# Mutating a minibinder against a nuclear transport factor 2 family protein

The target is a nuclear transport factor 2 family protein from Actinomycetes, or possibly one domain of it.

Target sequence: MNAQQLFDAWVQAVLVKDTDAMADLYCEDGEHHFSFRDGAPFIKGREAIRAHLAATFGASPFTFQRLSACTVHRTTDPDTIIVECTFEGAAPGGAPFNPSYVEVLTARDGRIARVRDYENLAYRAGRQTPAADAAPAAPSA

Starting binder sequence: MKIEEYRKLIPEEVFDDFMSYIDMVGERDPDLVIEFLEELLKNGNKEQYEILAKLFEEYRKEKSQ

Backbone model:
Amino acid sequence: MNAQQLFDAWVQAVLVKDTDAMADLYCEDGEHHFSFRDGAPFIKGREAIRAHLAATFGASPFTFQRLSACTVHRTTDPDTIIVECTFEGAAPGGAPFNPSYVEVLTARDGRIARVRDYENLAYRAGRQTPAADAAPAAPSA
Amino acid sequence: MKIEEYRKLIPEEVFDDFMSYIDMVGERDPDLVIEFLEELLKNGNKEQYEILAKLFEEYRKEKSQ
Repeated sequence: MNAQQLFDAWVQAVLVKDTDAMADLYCEDGEHHFSFRDGAPFIKGREAIRAHLAATFGASPFTFQRLSACTVHRTTDPDTIIVECTFEGAAPGGAPFNPSYVEVLTARDGRIARVRDYENLAYRAGRQTPAADAAPAAPSA
Repeated sequence: MKIEEYRKLIPEEVFDDFMSYIDMVGERDPDLVIEFLEELLKNGNKEQYEILAKLFEEYRKEKSQ
């Protein structure tokens, strides 16, 4: 799969919460970066990504029905795309939850070598306890 | 334990999603949050259930002061 096909498959797996299908899209040594979180932490390895996805999707109250706003930008690297997107989702009880992202996806050997996830954390800032988080994130390489 | 300290006990996405959810409904309809927590336990997510249930108790305590 090329980068566009990988992104499309990744989105479809998100919409049905198929975390094994999501993880299988990554290279064995693939990386997922949380680029706007403190310290820009990342997870390296398909199996570490699999465990993370199982934990996050298993404990999320939100469901997503579709990818709504989506703009794909090709780059000078034919294996890298940049996607601006918004999911359309809801909480239990029906309240809308529509987070937005910029995703930088690099393909290698038909799988995801790296995703840099730029989540719009400001969308969540009005929905969280005021942060007093002065402690830096301590990601491991 | 202060609410922000729970961020270290679970994946940050789980913490952020749960905080967003309880900010949406936690005061007006806490039974929706309780039902979600019970579904975690029913689905075998016992460790996350225990952490998020304590977080929600702290949330309700802060809102009732």

Every structure and outcome here is a computed prediction, and none rests on a measurement.

## 1. Glu13Arg and Leu52Ile

Problem: How does the starting binder fare with Glu13Arg in helix 2 and Leu52Ile in helix 4?

Solution: The mutant ranks far lower, so the starting design remains the running best. Binder Glu13 hydrogen-bonds to target His52 and packs against target Phe34 and Thr56, while binder Leu52 has no lasting target contact. The mutant cannot be placed reliably on the target. Replacing an interface carboxylate with a longer, positive side chain is the likelier cause, though this pair cannot establish that.

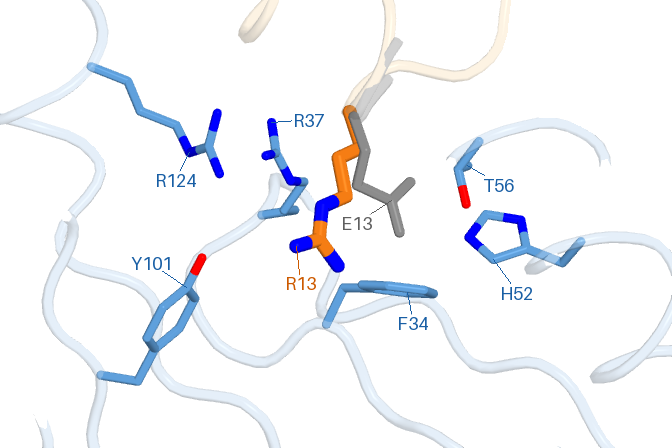
Glu13Arg, with the old side chain in gray, the new one in orange, and target residues including Phe34, Arg37, His52 and Thr56 in blue. Here and below, any dashes link polar atoms that lie close in one sampled model; only those that persist from model to model count as bonds in the text.

## 2. Leu40Phe

Problem: What happens when Leu40Phe adds an aromatic ring to helix 3?

Solution: It is predicted to be strongly deleterious and is discarded. Both side chains rest against target Ala59, but the binder shifts. It gains hydrogen bonds to the target backbone at Arg124 and Pro92, while binder Val14, Ser20 and Tyr21 lose their packing against target Ala59, Phe62 and Pro61, respectively. The larger ring may fit only by displacing other parts of the interface.

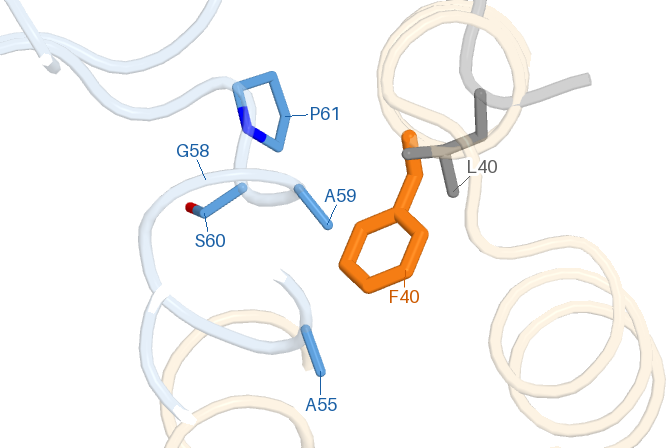
Leu40Phe beside target Ala55, Gly58, Ala59, Ser60 and Pro61.

## 3. Glu4Asp and Asp23Gln

Problem: Where does a mutant with Glu4Asp in helix 1 and Asp23Gln in helix 2 rank?

Solution: It ranks about level with the running best, which stays unchanged. Binder position 4 loses only a glancing contact with target Ala131. Binder Gln23 still touches target Gln128, but lacks the aspartate's hydrogen bond to that residue's backbone and its packing against target Arg127. Elsewhere, binder Met24 gains target Phe97, and binder Asn45 loses its hydrogen bond to target Gly58. The lost contacts seem dispensable or easily offset.

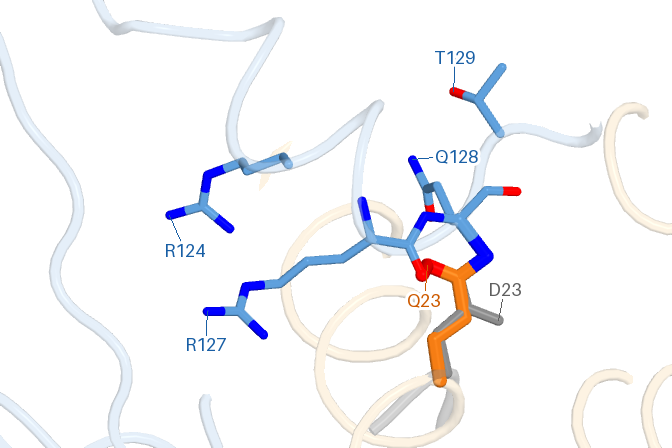
Asp23Gln with target Arg124, Arg127, Gln128 and Thr129.

## 4. Ile3Leu

Problem: What is the effect of Ile3Leu in helix 1?

Solution: The mutation is predicted to be neutral and is not kept. Neither side chain touches the target consistently, so exchanging these hydrophobic isomers probably leaves the interface undisturbed.

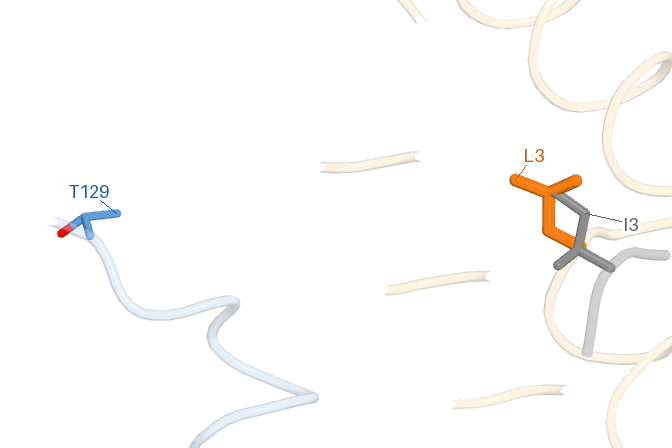
Ile3Leu shown with target Thr129.

## 5. Glu13Lys

Problem: How does Glu13Lys, alone in helix 2, compare with the running best?

Solution: It ranks far lower and is dropped. No dependable complex is predicted, and here one mutation is responsible. Lysine cannot accept a hydrogen bond from target His52 as glutamate can, and its positive charge may sit poorly near target Arg37. The same reasoning fits the earlier arginine.

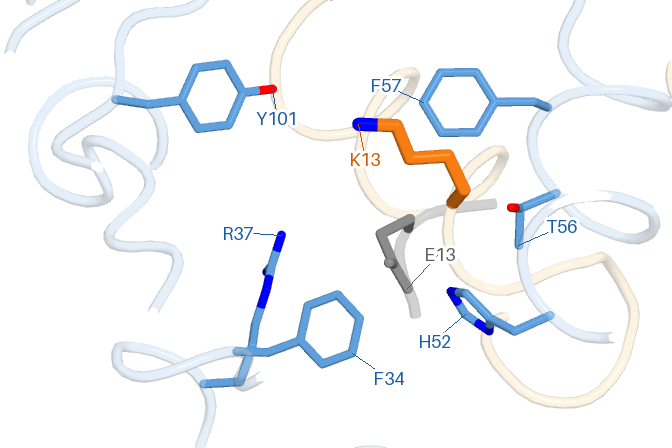
Glu13Lys among target Phe34, Arg37, His52 and Thr56.

## 6. Val14Pro and Leu52Val

Problem: What follows from combining Val14Pro in helix 2 with Leu52Val in helix 4?

Solution: The pair is predicted to be highly deleterious, and neither mutation is retained. Binder Val14 lies against target Thr56 and Ala59, whereas binder Leu52 makes no persistent contact. The mutant's placement is uncertain. Proline, lacking a backbone NH, may distort helix 2, but the smaller side chain at position 52 could also unsettle the binder's fold.

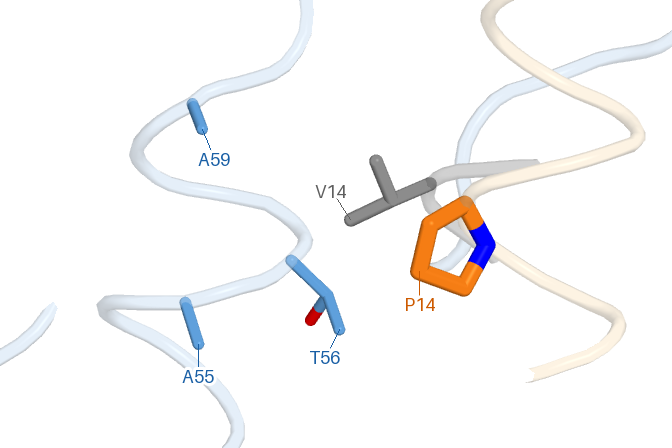
Val14Pro next to target Ala55, Thr56 and Ala59.

## 7. Gln48Arg

Problem: How does the design respond to a new positive charge in helix 4, Gln48Arg?

Solution: The mutant ranks lower, and the running best stands. Arginine preserves glutamine's hydrogen bond to the backbone of target Ala55. However, binder Val14 loses target Ala59, and binder Asp23 loses both its packing and its hydrogen bond with target Gln128. The cost may therefore arise away from the mutated residue.

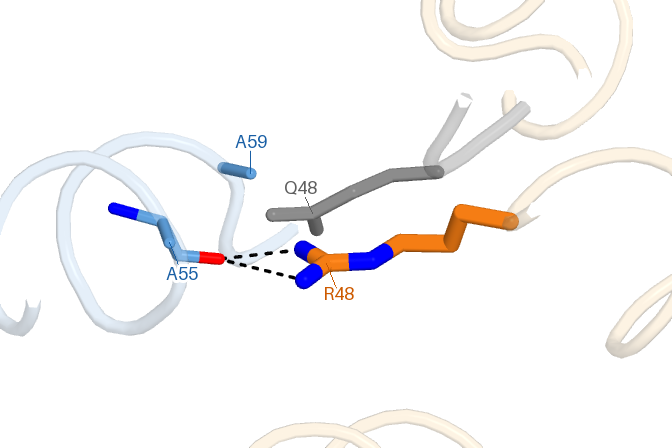
Gln48Arg with target Ala55 and Ala59.

## 8. Asp17Leu and Asp23Asn

Problem: What if Asp17Leu and Asp23Asn remove two negative charges from helix 2?

Solution: This mutant ranks far below the running best and is set aside. Binder Asp17 hydrogen-bonds to target Ser60, packs against target Phe62 and forms a salt bridge with target Arg124, while binder Asp23 meets target Arg127 and Gln128. With both replaced, no convincing bound arrangement emerges. Leucine can make neither polar interaction and is the stronger suspect, since position 23 has already tolerated an amide.

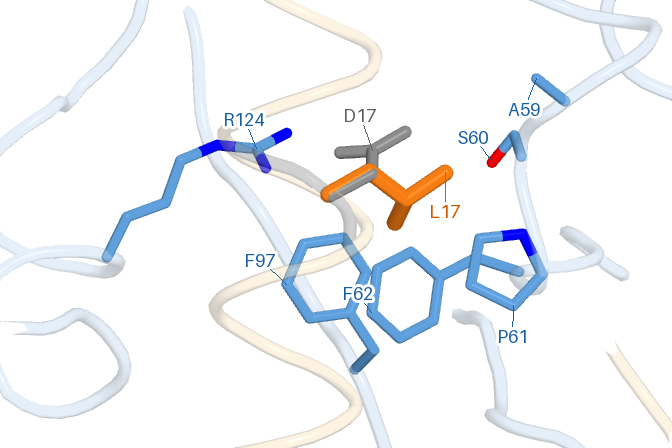
Asp17Leu, overlaid on the earlier design's pose, with target Ser60, Phe62 and Arg124.

## 9. Phe36Thr

Problem: What does Phe36Thr, a ring exchanged for a small polar side chain in helix 3, do?

Solution: Its predicted effect is neutral, and phenylalanine stays. Binder Phe36 covers target Ala59, Ser60 and Pro61, whereas threonine only grazes target Pro61 and Pro92. Binder Leu32 gains packing against target Pro92, which may compensate. A residue with broad contacts is not necessarily essential.

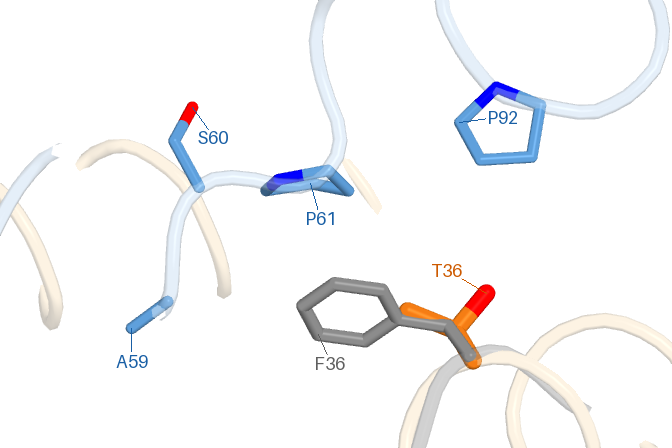
Phe36Thr alongside target Ala59, Ser60, Pro61 and Pro92.

## 10. Val14Tyr and Asp17Tyr

Problem: How do two tyrosines in helix 2, Val14Tyr and Asp17Tyr, affect the design?

Solution: Together they are predicted to be strongly deleterious and are rejected. The binder no longer has a well-defined position on the target. One ring may crowd target Thr56 and Ala59 where valine fits, and the other removes the carboxylate that pairs with target Ser60 and Arg124. Their effects cannot be separated.

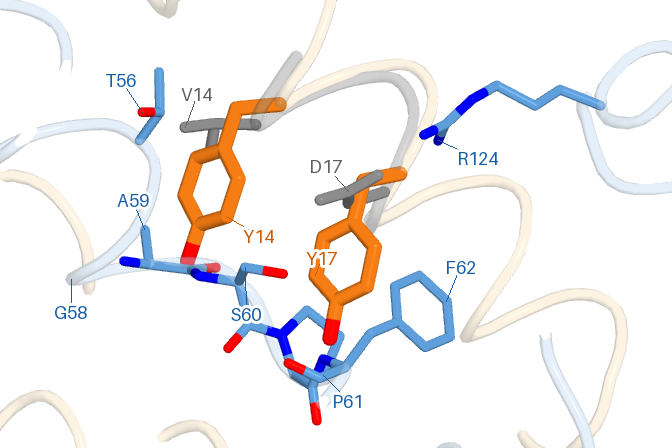
Val14Tyr and Asp17Tyr, superimposed on the earlier design's pose, with target Thr56, Ala59, Ser60, Phe62 and Arg124.

## 11. Glu13Pro and Leu40Gln

Problem: Where do Glu13Pro in helix 2 and Leu40Gln in helix 3 leave the binder?

Solution: It ranks far lower, so neither is carried forward. Binder Pro13 touches target His52 and Thr56 but lacks glutamate's hydrogen bond and its contact with target Phe34. Binder Gln40 merely brushes target Gly58 and Ala59, giving up leucine's packing. Binder Asp23 and Asn45 also lose their hydrogen bonds to the target backbone. Either mutation could contribute.

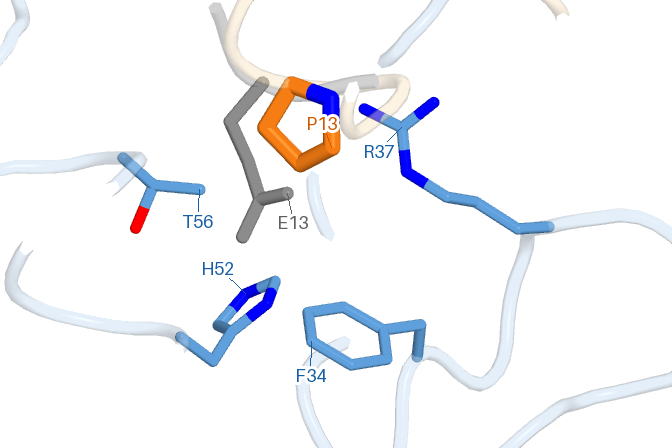
Glu13Pro with target Phe34, Arg37, His52 and Thr56.

## 12. Asp17Ser

Problem: What is predicted for Asp17Ser, which keeps this helix 2 position small and polar?

Solution: The prediction is strongly deleterious, and aspartate is retained. The modelled complex becomes unreliable with this mutation alone. Serine is shorter and uncharged, so polarity by itself appears insufficient. The site probably needs a carboxylate to engage target Ser60 and complement target Arg124.

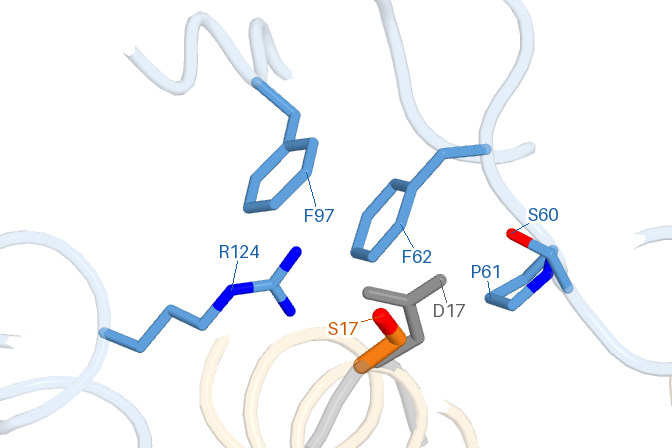
Asp17Ser, placed on the earlier design's pose, near target Ser60, Phe62 and Arg124.

## 13. Glu4Arg and Asp17Leu

Problem: How does Glu4Arg in helix 1 fare together with Asp17Leu in helix 2?

Solution: The combination ranks far lower and is not adopted. Again the binder cannot be positioned with confidence. Binder Glu4 only skims target Ala131, so losing the polar links from binder Asp17 to target Ser60 and Arg124 is the simpler explanation, consistent with every replacement of that aspartate.

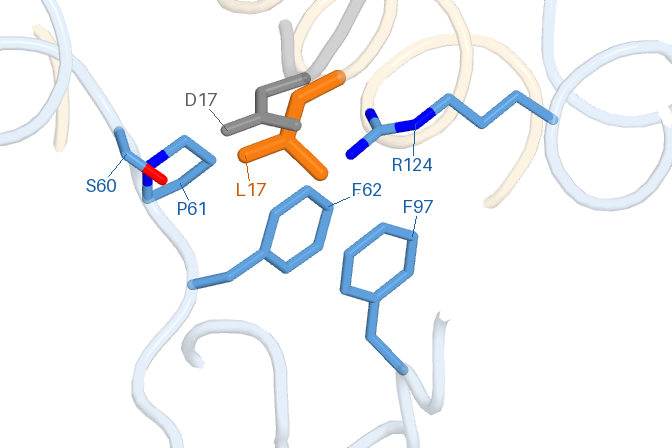
Asp17Leu, mapped onto the earlier design's pose, with target Ser60, Phe62, Phe97 and Arg124.

## 14. Val14Glu and Ser20Arg

Problem: What comes of adding opposite charges to helix 2 through Val14Glu and Ser20Arg?

Solution: The mutant is predicted to be highly deleterious and is discarded. In the running best, binder Val14 meets target Thr56 and Ala59, and binder Ser20 meets target Phe62. The mutant has no trustworthy binding geometry. Long, charged side chains may be hard to bury against these largely nonpolar groups, though neither mutation is tested alone.

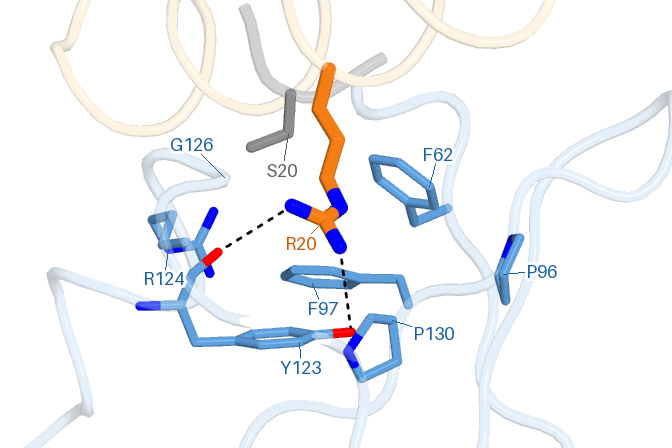
Ser20Arg among target Phe62, Phe97, Tyr123 and Arg124.

## 15. Ile10Leu and Leu32Glu

Problem: What happens with Ile10Leu in the loop before helix 2 and Leu32Glu in helix 3?

Solution: The mutant ranks higher and becomes the running best, carrying both mutations forward. Binder position 10 has no stable target contact before or after. Binder Leu32 hardly reaches target Pro92 and Gly93, whereas glutamate packs against that glycine. The binder also moves, parting its Asp23 from target Gln128 and its Met24 from target Ala91. A polar side chain may suit the backbone of this target loop, but neither mutation can take sole credit.

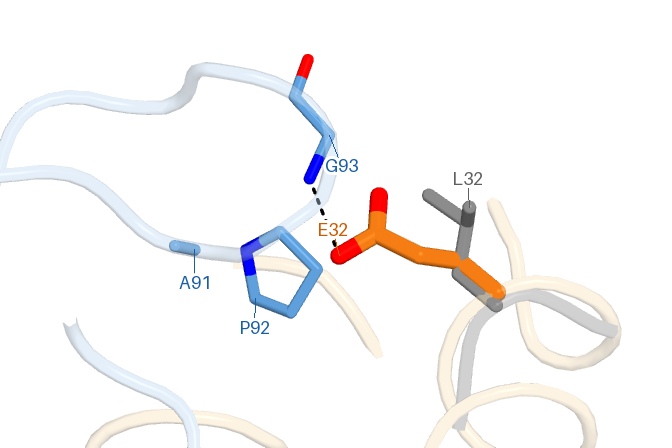
Leu32Glu beside target Ala91, Pro92 and Gly93.

## 16. Glu12Pro

Problem: How does the new running best respond to Glu12Pro at the start of helix 2?

Solution: The ranking is essentially unchanged, and the mutation is not kept. Both glutamate and proline pack against target Arg37. Proline is often tolerated at the start of a helix, where its missing backbone NH is not needed for helical hydrogen bonding, which may explain the result.

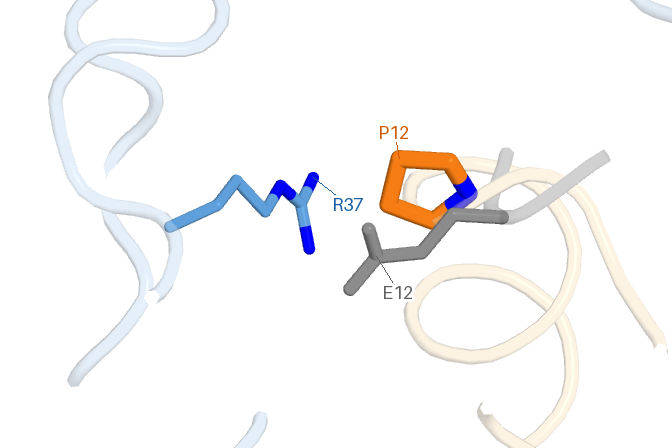
Glu12Pro with target Arg37.

## 17. Ser20Ala

Problem: What is the effect of removing a hydroxyl from helix 2 with Ser20Ala?

Solution: It is predicted to be neutral, so serine remains. In the running best, binder Ser20 makes only slight contact with target Arg124. Alanine rests against target Phe62 in a shifted complex, and binder Asp23 regains its hydrogen bond to the backbone of target Gln128. Small size may matter more here than the hydroxyl.

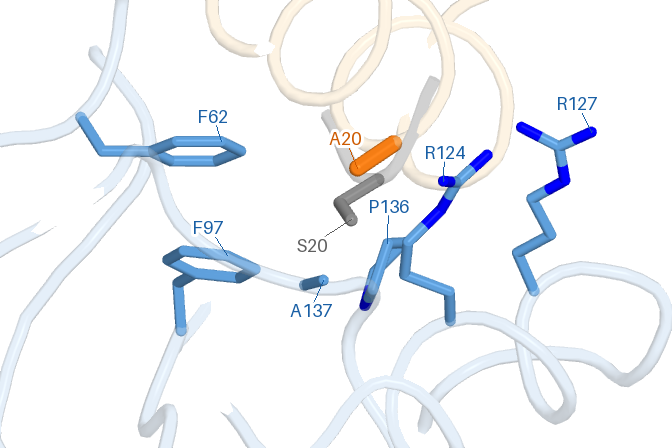
Ser20Ala near target Phe62, Phe97, Arg124 and Arg127.

## 18. Gln48Tyr

Problem: How does an aromatic side chain in helix 4, Gln48Tyr, compare?

Solution: The mutation is predicted to be beneficial and joins the running best. Tyrosine keeps the hydrogen bond to the backbone of target Ala55 and adds packing against target Ala59 as the binder repositions. Glutamine, arginine and tyrosine all make that hydrogen bond, so the ring's contact with the alanine methyl group is a plausible source of the gain.

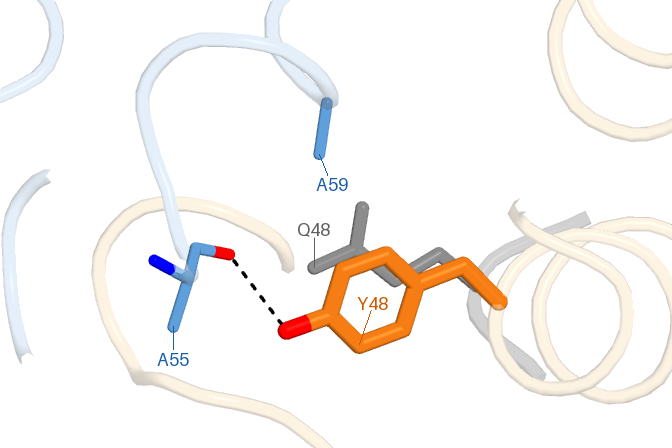
Gln48Tyr with target Ala55 and Ala59.

## 19. Asn45Phe

Problem: What does Asn45Phe do in the loop before helix 4?

Solution: It ranks far lower, leaving the running best as it is. Binder Asn45 now only grazes target Gly58, yet the mutant yields no credible complex. So faint a contact does not explain the drop. Asparagine adopts turn conformations that phenylalanine disfavors, so the loop's shape may be involved.

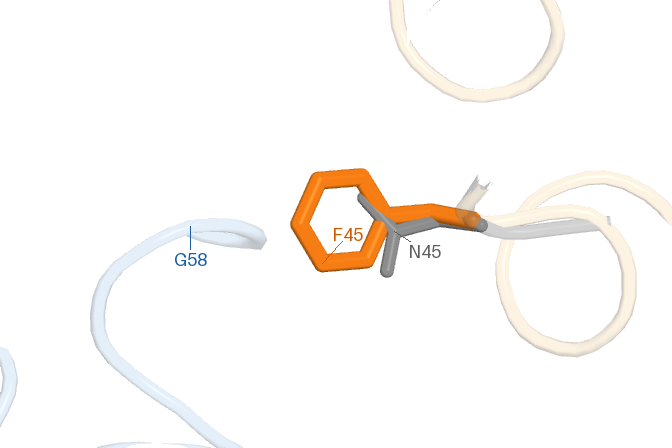
Asn45Phe, overlaid on the earlier design's pose, with target Gly58.

## The final design and what this target wants

The overall best design carries Ile10Leu, Leu32Glu and Gln48Tyr. It ranks far higher than the start, and its interface is predicted with confidence.

Final binder sequence: MKIEEYRKLLPEEVFDDFMSYIDMVGERDPDEVIEFLEELLKNGNKEYYEILAKLFEEYRKEKSQ

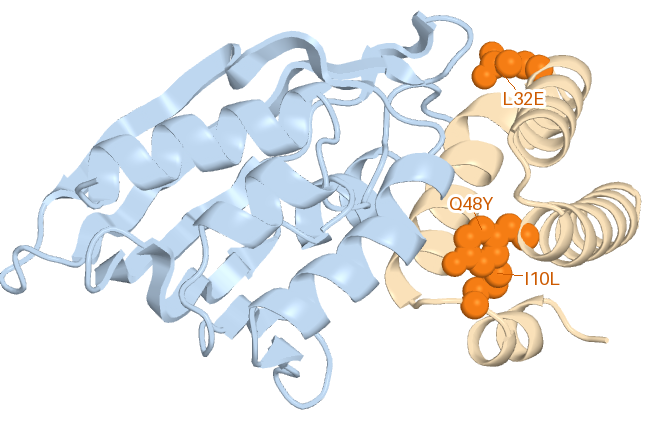
The whole final complex, with the target in pale blue, the binder in pale orange and the side chains that differ from the start as orange spheres.

The predictions favor two acidic anchors on binder helix 2: Glu13, hydrogen-bonded to target His52, and Asp17, hydrogen-bonded to target Ser60 and packed against target Phe62. Nearby, they appear to prefer compact binder residues, with Val14 against target Thr56 and Ala59, and serine or alanine at position 20. Binder Tyr21 and Met24 cover the hydrophobic patch around target Phe62, although neither is tested by mutation.

Around this core, the favored binder has Leu40 against target Ala59 and Tyr48 combining ring packing with a hydrogen bond to the target backbone. Its Glu32, introduced together with Leu10, hydrogen-bonds to the backbone of target Gly93 in the final model. Binder positions 3, 4, 12, 23 and 36 each tolerate at least one substitution.

In the binder, the predictions argue against removing either acidic anchor, placing phenylalanine at position 40 or 45, or placing arginine at position 48. On the weaker evidence of paired mutations, they also disfavor proline, bulk or charge at position 14 and arginine at position 20.